Researcher: The target is an EthD domain-containing protein from Pleosporales, possibly a single domain of it: MAATPATKYPVVLVTVATRKEGVTRAEFYKHNETYYAPLLEQKAGKVHPLAWNRLYHVDESEAPIGLSRVLIGSDSADDVFDWDCKGEMVFADELHLQQFITFMHSEEALVVLAEEEKFADPTKTKLLVMKRGGCEIGL

The starting nanobody is: DVQLQESGGGLVQAGGSLRLSCAASGSVSSLLGMGWWRQAPGKEREFVARILLPRLTKLADSVKGRFTISIDSAENTLALQMNRLKPEDTAVYYCFARDFGGYWGQGTQVTVSS

Predicted complex (target, then binder):
Amino acid sequence: MAATPATKYPVVLVTVATRKEGVTRAEFYKHNETYYAPLLEQKAGKVHPLAWNRLYHVDESEAPIGLSRVLIGSDSADDVFDWDCKGEMVFADELHLQQFITFMHSEEALVVLAEEEKFADPTKTKLLVMKRGGCEIGL
Amino acid sequence: DVQLQESGGGLVQAGGSLRLSCAASGSVSSLLGMGWWRQAPGKEREFVARILLPRLTKLADSVKGRFTISIDSAENTLALQMNRLKPEDTAVYYCFARDFGGYWGQGTQVTVSS
């Protein structure tokens, strides 16, 4: 795109993960934030993404004061929102991304893969390399 | 980019044994693990056993002590040895191979009669 300003960190993996059968959304959130994300950072070390932003669904009882969970459209958003965590992993460049992929195939990553199985369904996990457009808030 | 071929299913009497195999071909060096899931009619697909490469195994509680999972790394062939089979083990058994996403086999029928 000839006229588009350069994006500071253009290399991104977008991730979606779905909770394992028998795991509540609250348990999924707690495990991902408390055990899985710190473990990935510990094991990946220098090749960890520069940032890993994570989004989760809220229940209607947890919605912000004055707001419904669904602001536009219907509450039955099947395929588009049929995940329990949507994430963005930001990398410095393509080399950094390649290093992270290599780590995920290493023996040190086995415990990370095994930890994922405690709370998520790996048969529904998806990762996509995507191009970041402009960012208004600093990412 | 990975193809999976299951074999070894069939009809067996309760108490009997079967050995399922799953041969992986294609870009197999990218795999992080392989395993078996099964689906009985009218039920959801359920976990049976898996290996995270090279040797980290896990089995479902319902099959521990009866089933053994192994892999022949030279031939990229996953095996499930099923002993002391019960009628409730009757299902289509699917091989699953994992890299960042996943690949499913076509399934092989296991039928356990009394």

Modeller: Every structure and outcome here is computed, not measured.

Researcher: Numbering each chain sequentially, what does L32Y+F100S do in the nanobody's CDR1 and CDR3?

Modeller: It ranks far worse than the starting design, our first parent, and has no reliable pose. L32 lies against target H105 and L113, and F100 covers target I101, M104, H105 and L127. Serine probably leaves that largely hydrophobic patch exposed, though tyrosine may also crowd it.

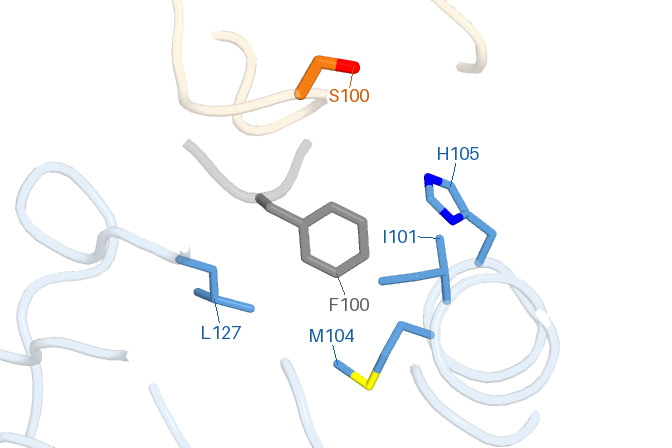
F100S overlaid on the parent's pose near I101, M104, H105 and L127, with the old side chain gray, the new one orange and target residues blue. Only one of the repeated predictions is pictured each time, with dashes for its possible hydrogen bonds; some don't hold up in repeat predictions, and the text doesn't count them.

Researcher: What about G102N in CDR3?

Modeller: The calculation strongly disfavors it, and the docking becomes uncertain. G102 has no steady target contact to lose, so perhaps the loop needs glycine's flexibility or small size.

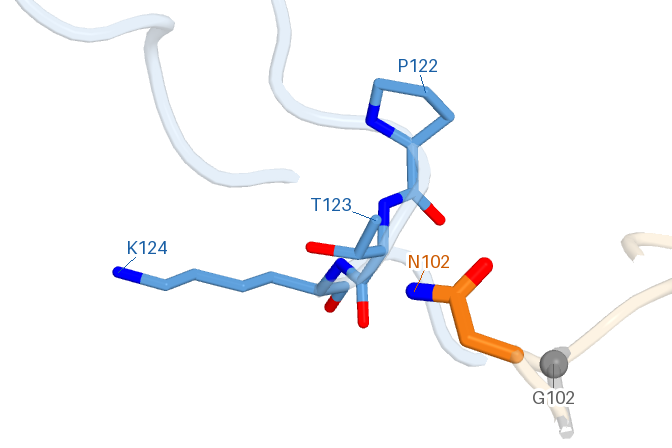
G102N overlaid on the parent's pose near target P122, T123 and K124.

Researcher: And R98A in the same loop?

Modeller: It is predicted to destabilize the complex greatly. R98 forms a salt bridge with target E116 and rests against target P122. Alanine can supply neither the charge nor the reach, and no dependable pose emerges.

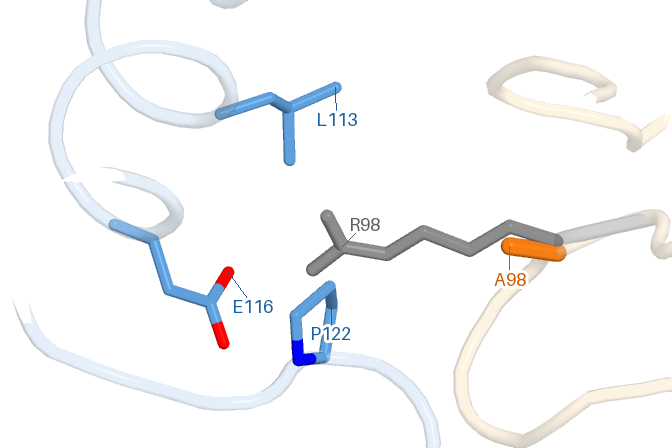
R98A overlaid on the parent's pose near target L113, E116 and P122.

Researcher: How does R98W fare?

Modeller: It is far inferior by the score, again without a settled pose. Tryptophan offers ample surface but no positive charge for target E116, which suggests bulk cannot replace arginine.

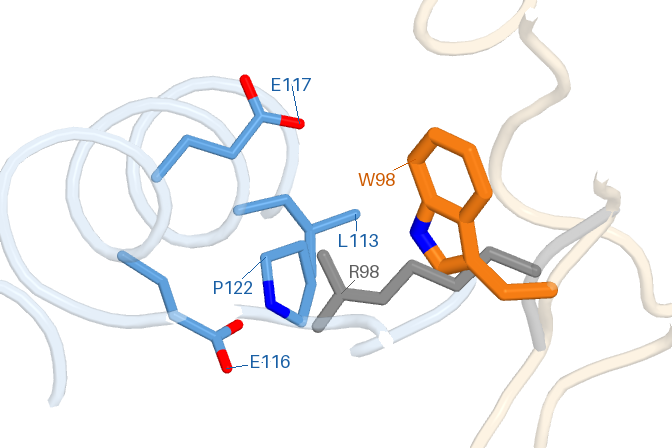
R98W overlaid on the parent's pose near target L113, E116, E117 and P122.

Researcher: What does R50G+L56M do in CDR2?

Modeller: The pair ranks far worse and cannot be placed reliably. R50 lies against target E117 and pairs with its charge, while L56 only grazes target L110 and A114. Losing the salt bridge is the likelier cause, though the edits are not separated.

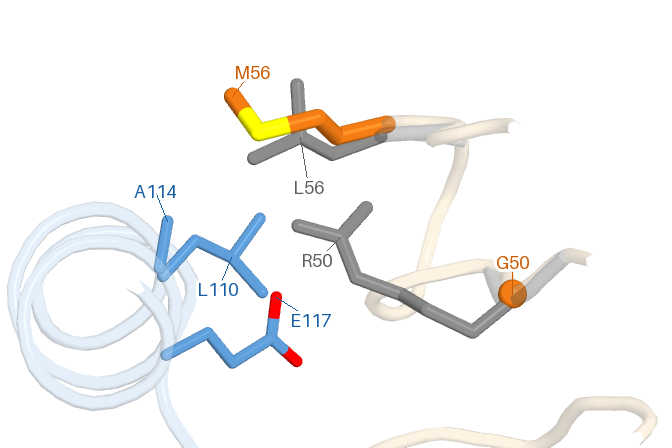
R50G+L56M overlaid on the parent's pose near target L110, A114 and E117.

Researcher: And R50Y+F96Y, in CDR2 and CDR3?

Modeller: This is heavily disfavored by the calculation, with an unresolved pose. The charge facing target E117 is gone again, and the ring that meets target T123 gains a hydroxyl. Either could be responsible.

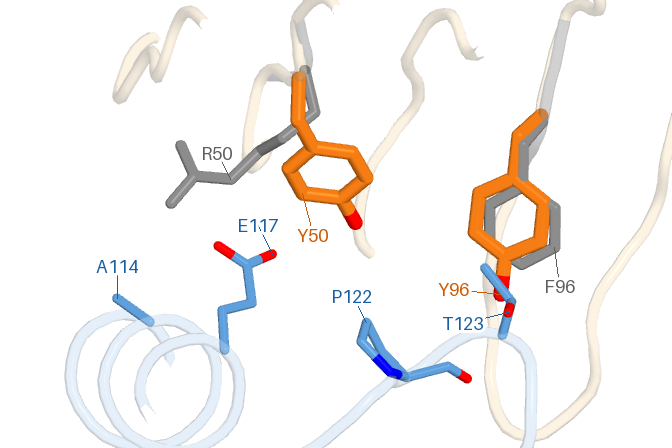
R50Y+F96Y overlaid on the parent's pose near target A114, E117, P122 and T123.

Researcher: What comes of L56V+G101I, in those same loops?

Modeller: It ranks worse, and its placement is uncertain. L56 only skims target L110 and A114, as G101 does target T125, so lost contacts explain little. A branched side chain at 101 may restrict the loop.

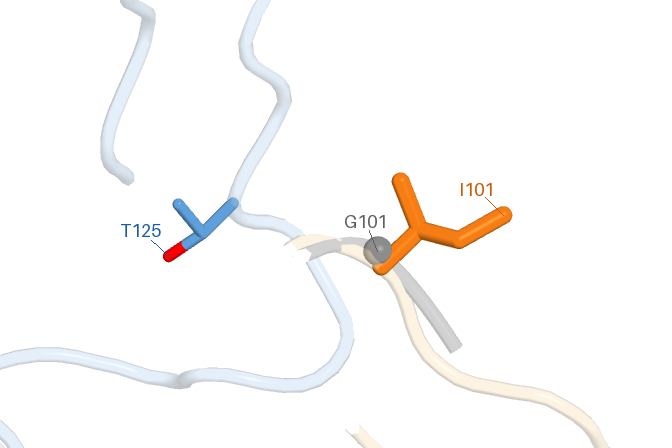
G101I overlaid on the parent's pose near target T125.

Researcher: How about L32F+G101E?

Modeller: Together they are predicted to destabilize the complex severely, leaving no trustworthy pose. A ring may fit poorly where leucine meets target H105 and L113, or the loop may need its glycine at 101.

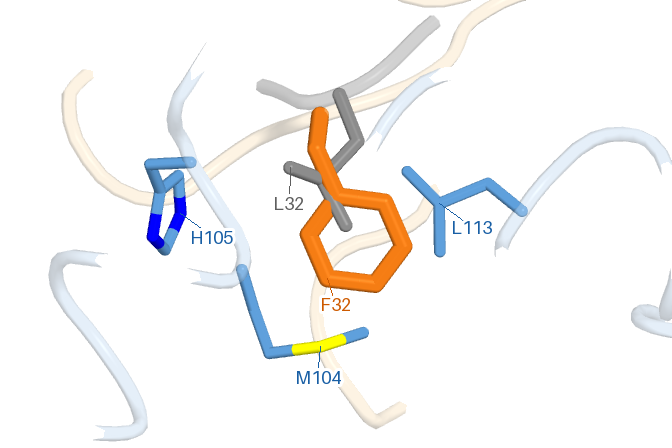
L32F with target M104, H105 and L113.

Researcher: What does S30R do in CDR1?

Modeller: It ranks about level, so the parent stays. Both residues hydrogen-bond to target H105 through their backbone, which probably explains why the swap matters little.

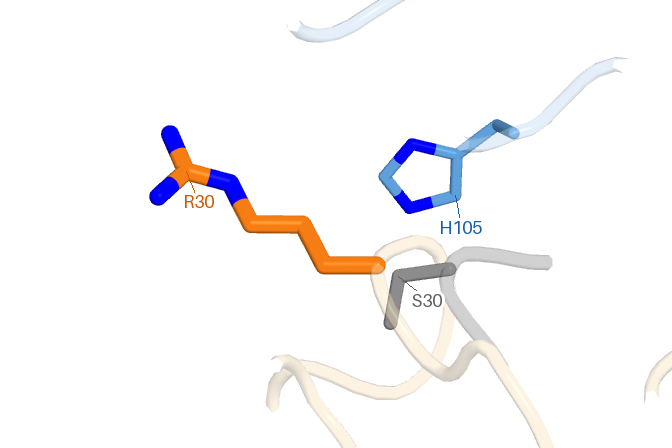
S30R with target H105.

Researcher: And F96L in CDR3?

Modeller: By the score it is far inferior, and the pose is in doubt. F96 sits against target T123, as do framework residues W37 and W104. Leucine is still hydrophobic, so the ring's size or flat shape seems to matter.

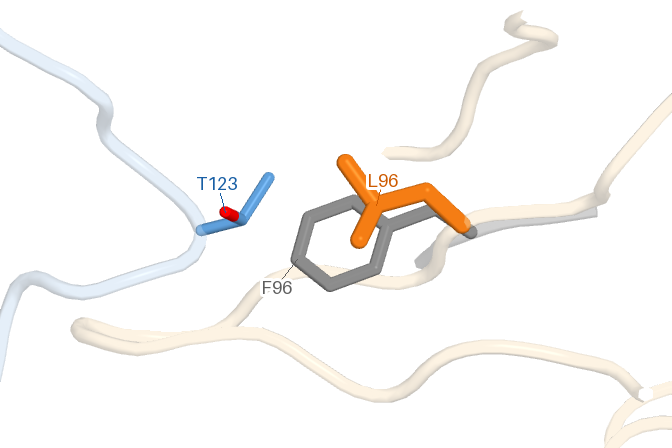
F96L with target T123.

Researcher: What about L53E+R98K, in CDR2 and CDR3?

Modeller: The calculation strongly disfavors the pair and finds no firm pose. Lysine keeps the charge facing target E116 but lacks arginine's broad hydrogen-bonding group. Glutamate also puts a charge where L53 brushes the hydrophobic target L110, so lysine alone cannot be blamed.

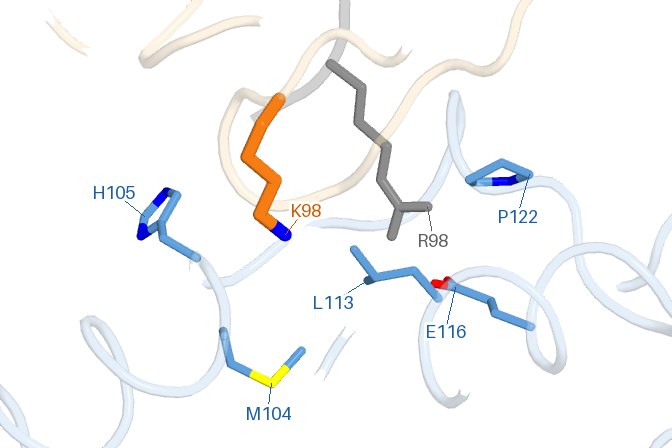
R98K with target M104, H105, L113, E116 and P122.

Researcher: How does L31F+R55K fare, in CDR1 and CDR2?

Modeller: It ranks better and becomes the parent. Neither old residue contacts the target steadily, nor does K55, and F31 just grazes target H105. However, the binder's L32 now also reaches target M104. The loop may sit more snugly, but neither edit can take sole credit.

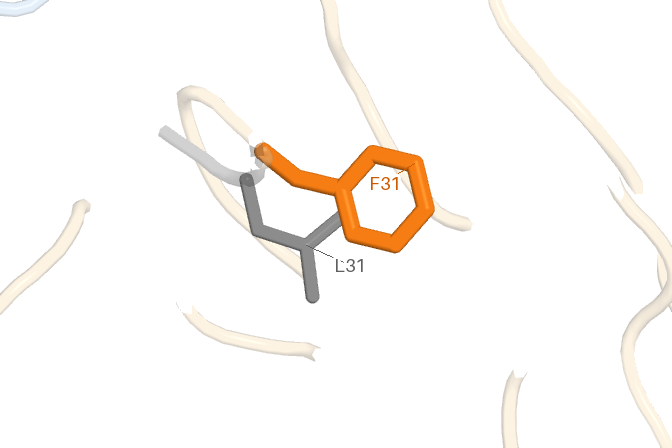
L31F, with no target residue near enough to draw.

Researcher: What does G33M+F100Y do, in CDR1 and CDR3?

Modeller: It is predicted to stabilize the complex and is carried forward. M33 rests on target P122, where glycine made no steady contact. Y100 keeps the ring against target I101 and L127, adds packing and a hydrogen bond with target H105, and bonds backbone to backbone with L127. The binder's K58 also stops sitting close to the like-charged target K20. Any of these could contribute.

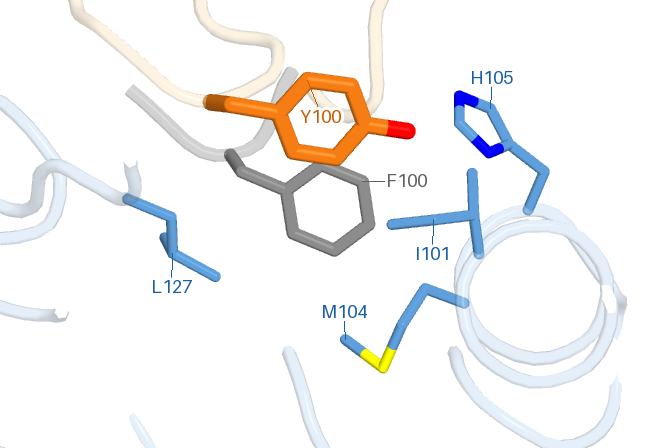
F100Y with target I101, M104, H105 and L127.

Researcher: And S30M+L56F, in CDR1 and CDR2?

Modeller: It is inferior by the score, so the parent stays. F56 lies more fully against target L110 than leucine does, but M30 loses the backbone hydrogen bond to target H105 and only brushes it. That loss may outweigh the added packing.

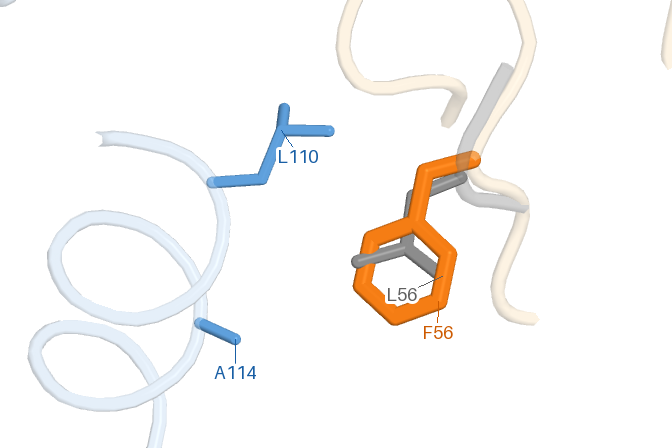
L56F with target L110 and A114.

Researcher: What does G102N do on the present parent?

Modeller: It again ranks far worse. Unlike glycine, N102 touches target T123 and hydrogen-bonds to the backbone of target T123 and T125, but the binder's Y100 loses its hydrogen bond to target H105. Both trials fit the idea that asparagine disturbs the loop, so extra contacts need not help.

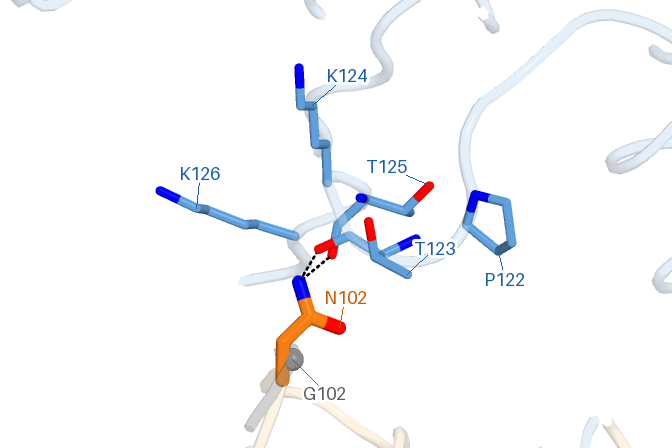
G102N with target P122, T123, K124, T125 and K126.

Researcher: And P54G in CDR2?

Modeller: The calculation favors it, making it the new parent. Neither proline nor glycine contacts the target steadily, but the neighboring L53 now nestles against target H105, L110 and L113. Removing proline's rigid ring probably lets the loop settle onto that helical surface.

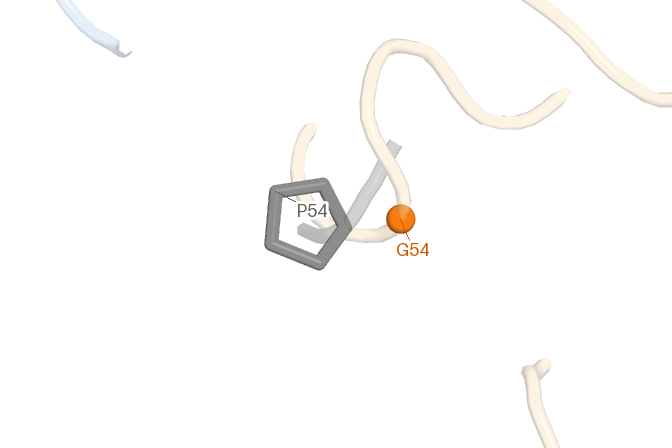
P54G, with no target residue near enough to draw.

Researcher: Which design is best overall?

Modeller: The one carrying L31F+G33M+P54G+R55K+F100Y, which ranks far better than the start and has a confidently predicted interface: DVQLQESGGGLVQAGGSLRLSCAASGSVSSFLMMGWWRQAPGKEREFVARILLGKLTKLADSVKGRFTISIDSAENTLALQMNRLKPEDTAVYYCFARDYGGYWGQGTQVTVSS

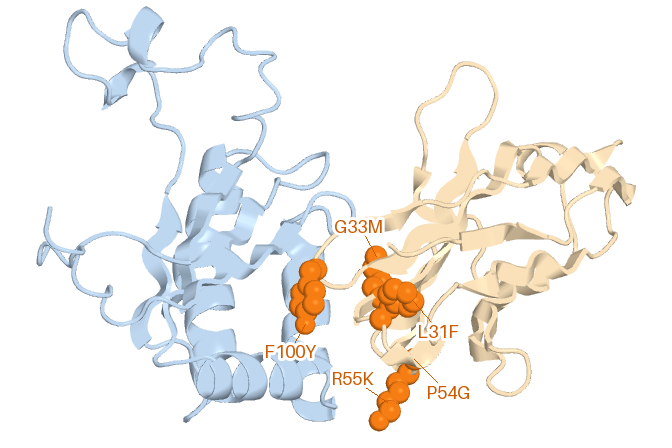
The final complex, with the target pale blue, the binder pale orange and side chains that differ from the start as orange spheres.

Researcher: What does this target want from a binder?

Modeller: The predictions favor hydrophobic coverage supported by positive charges. In the final model, the binder's L32, L52 and L53 cover the helical surface formed by target H105, L110, L113 and A114. Y100 covers target I101 and L127, M33 meets target P122, and the aromatic F96, W37 and W104 gather around target T123. The hydrogen bond to target H105 now comes from D99 rather than Y100.

The binder's R50 and R98 pair with target E117 and E116, and K55 now reaches target E107. Arginine is favored at 98 and probably at 50, although 50 changes only alongside other edits. K58 is again near target K20, so the design ranks best despite that like-charge pairing.

Glycine is favored at 54 and 102, apparently for loop shape. The predictions argue against removing either arginine, shrinking F96 to leucine or putting asparagine at 102. More tentatively, since the evidence comes from paired edits, they favor keeping leucine at 32, an aromatic ring at 100 and glycine at 101.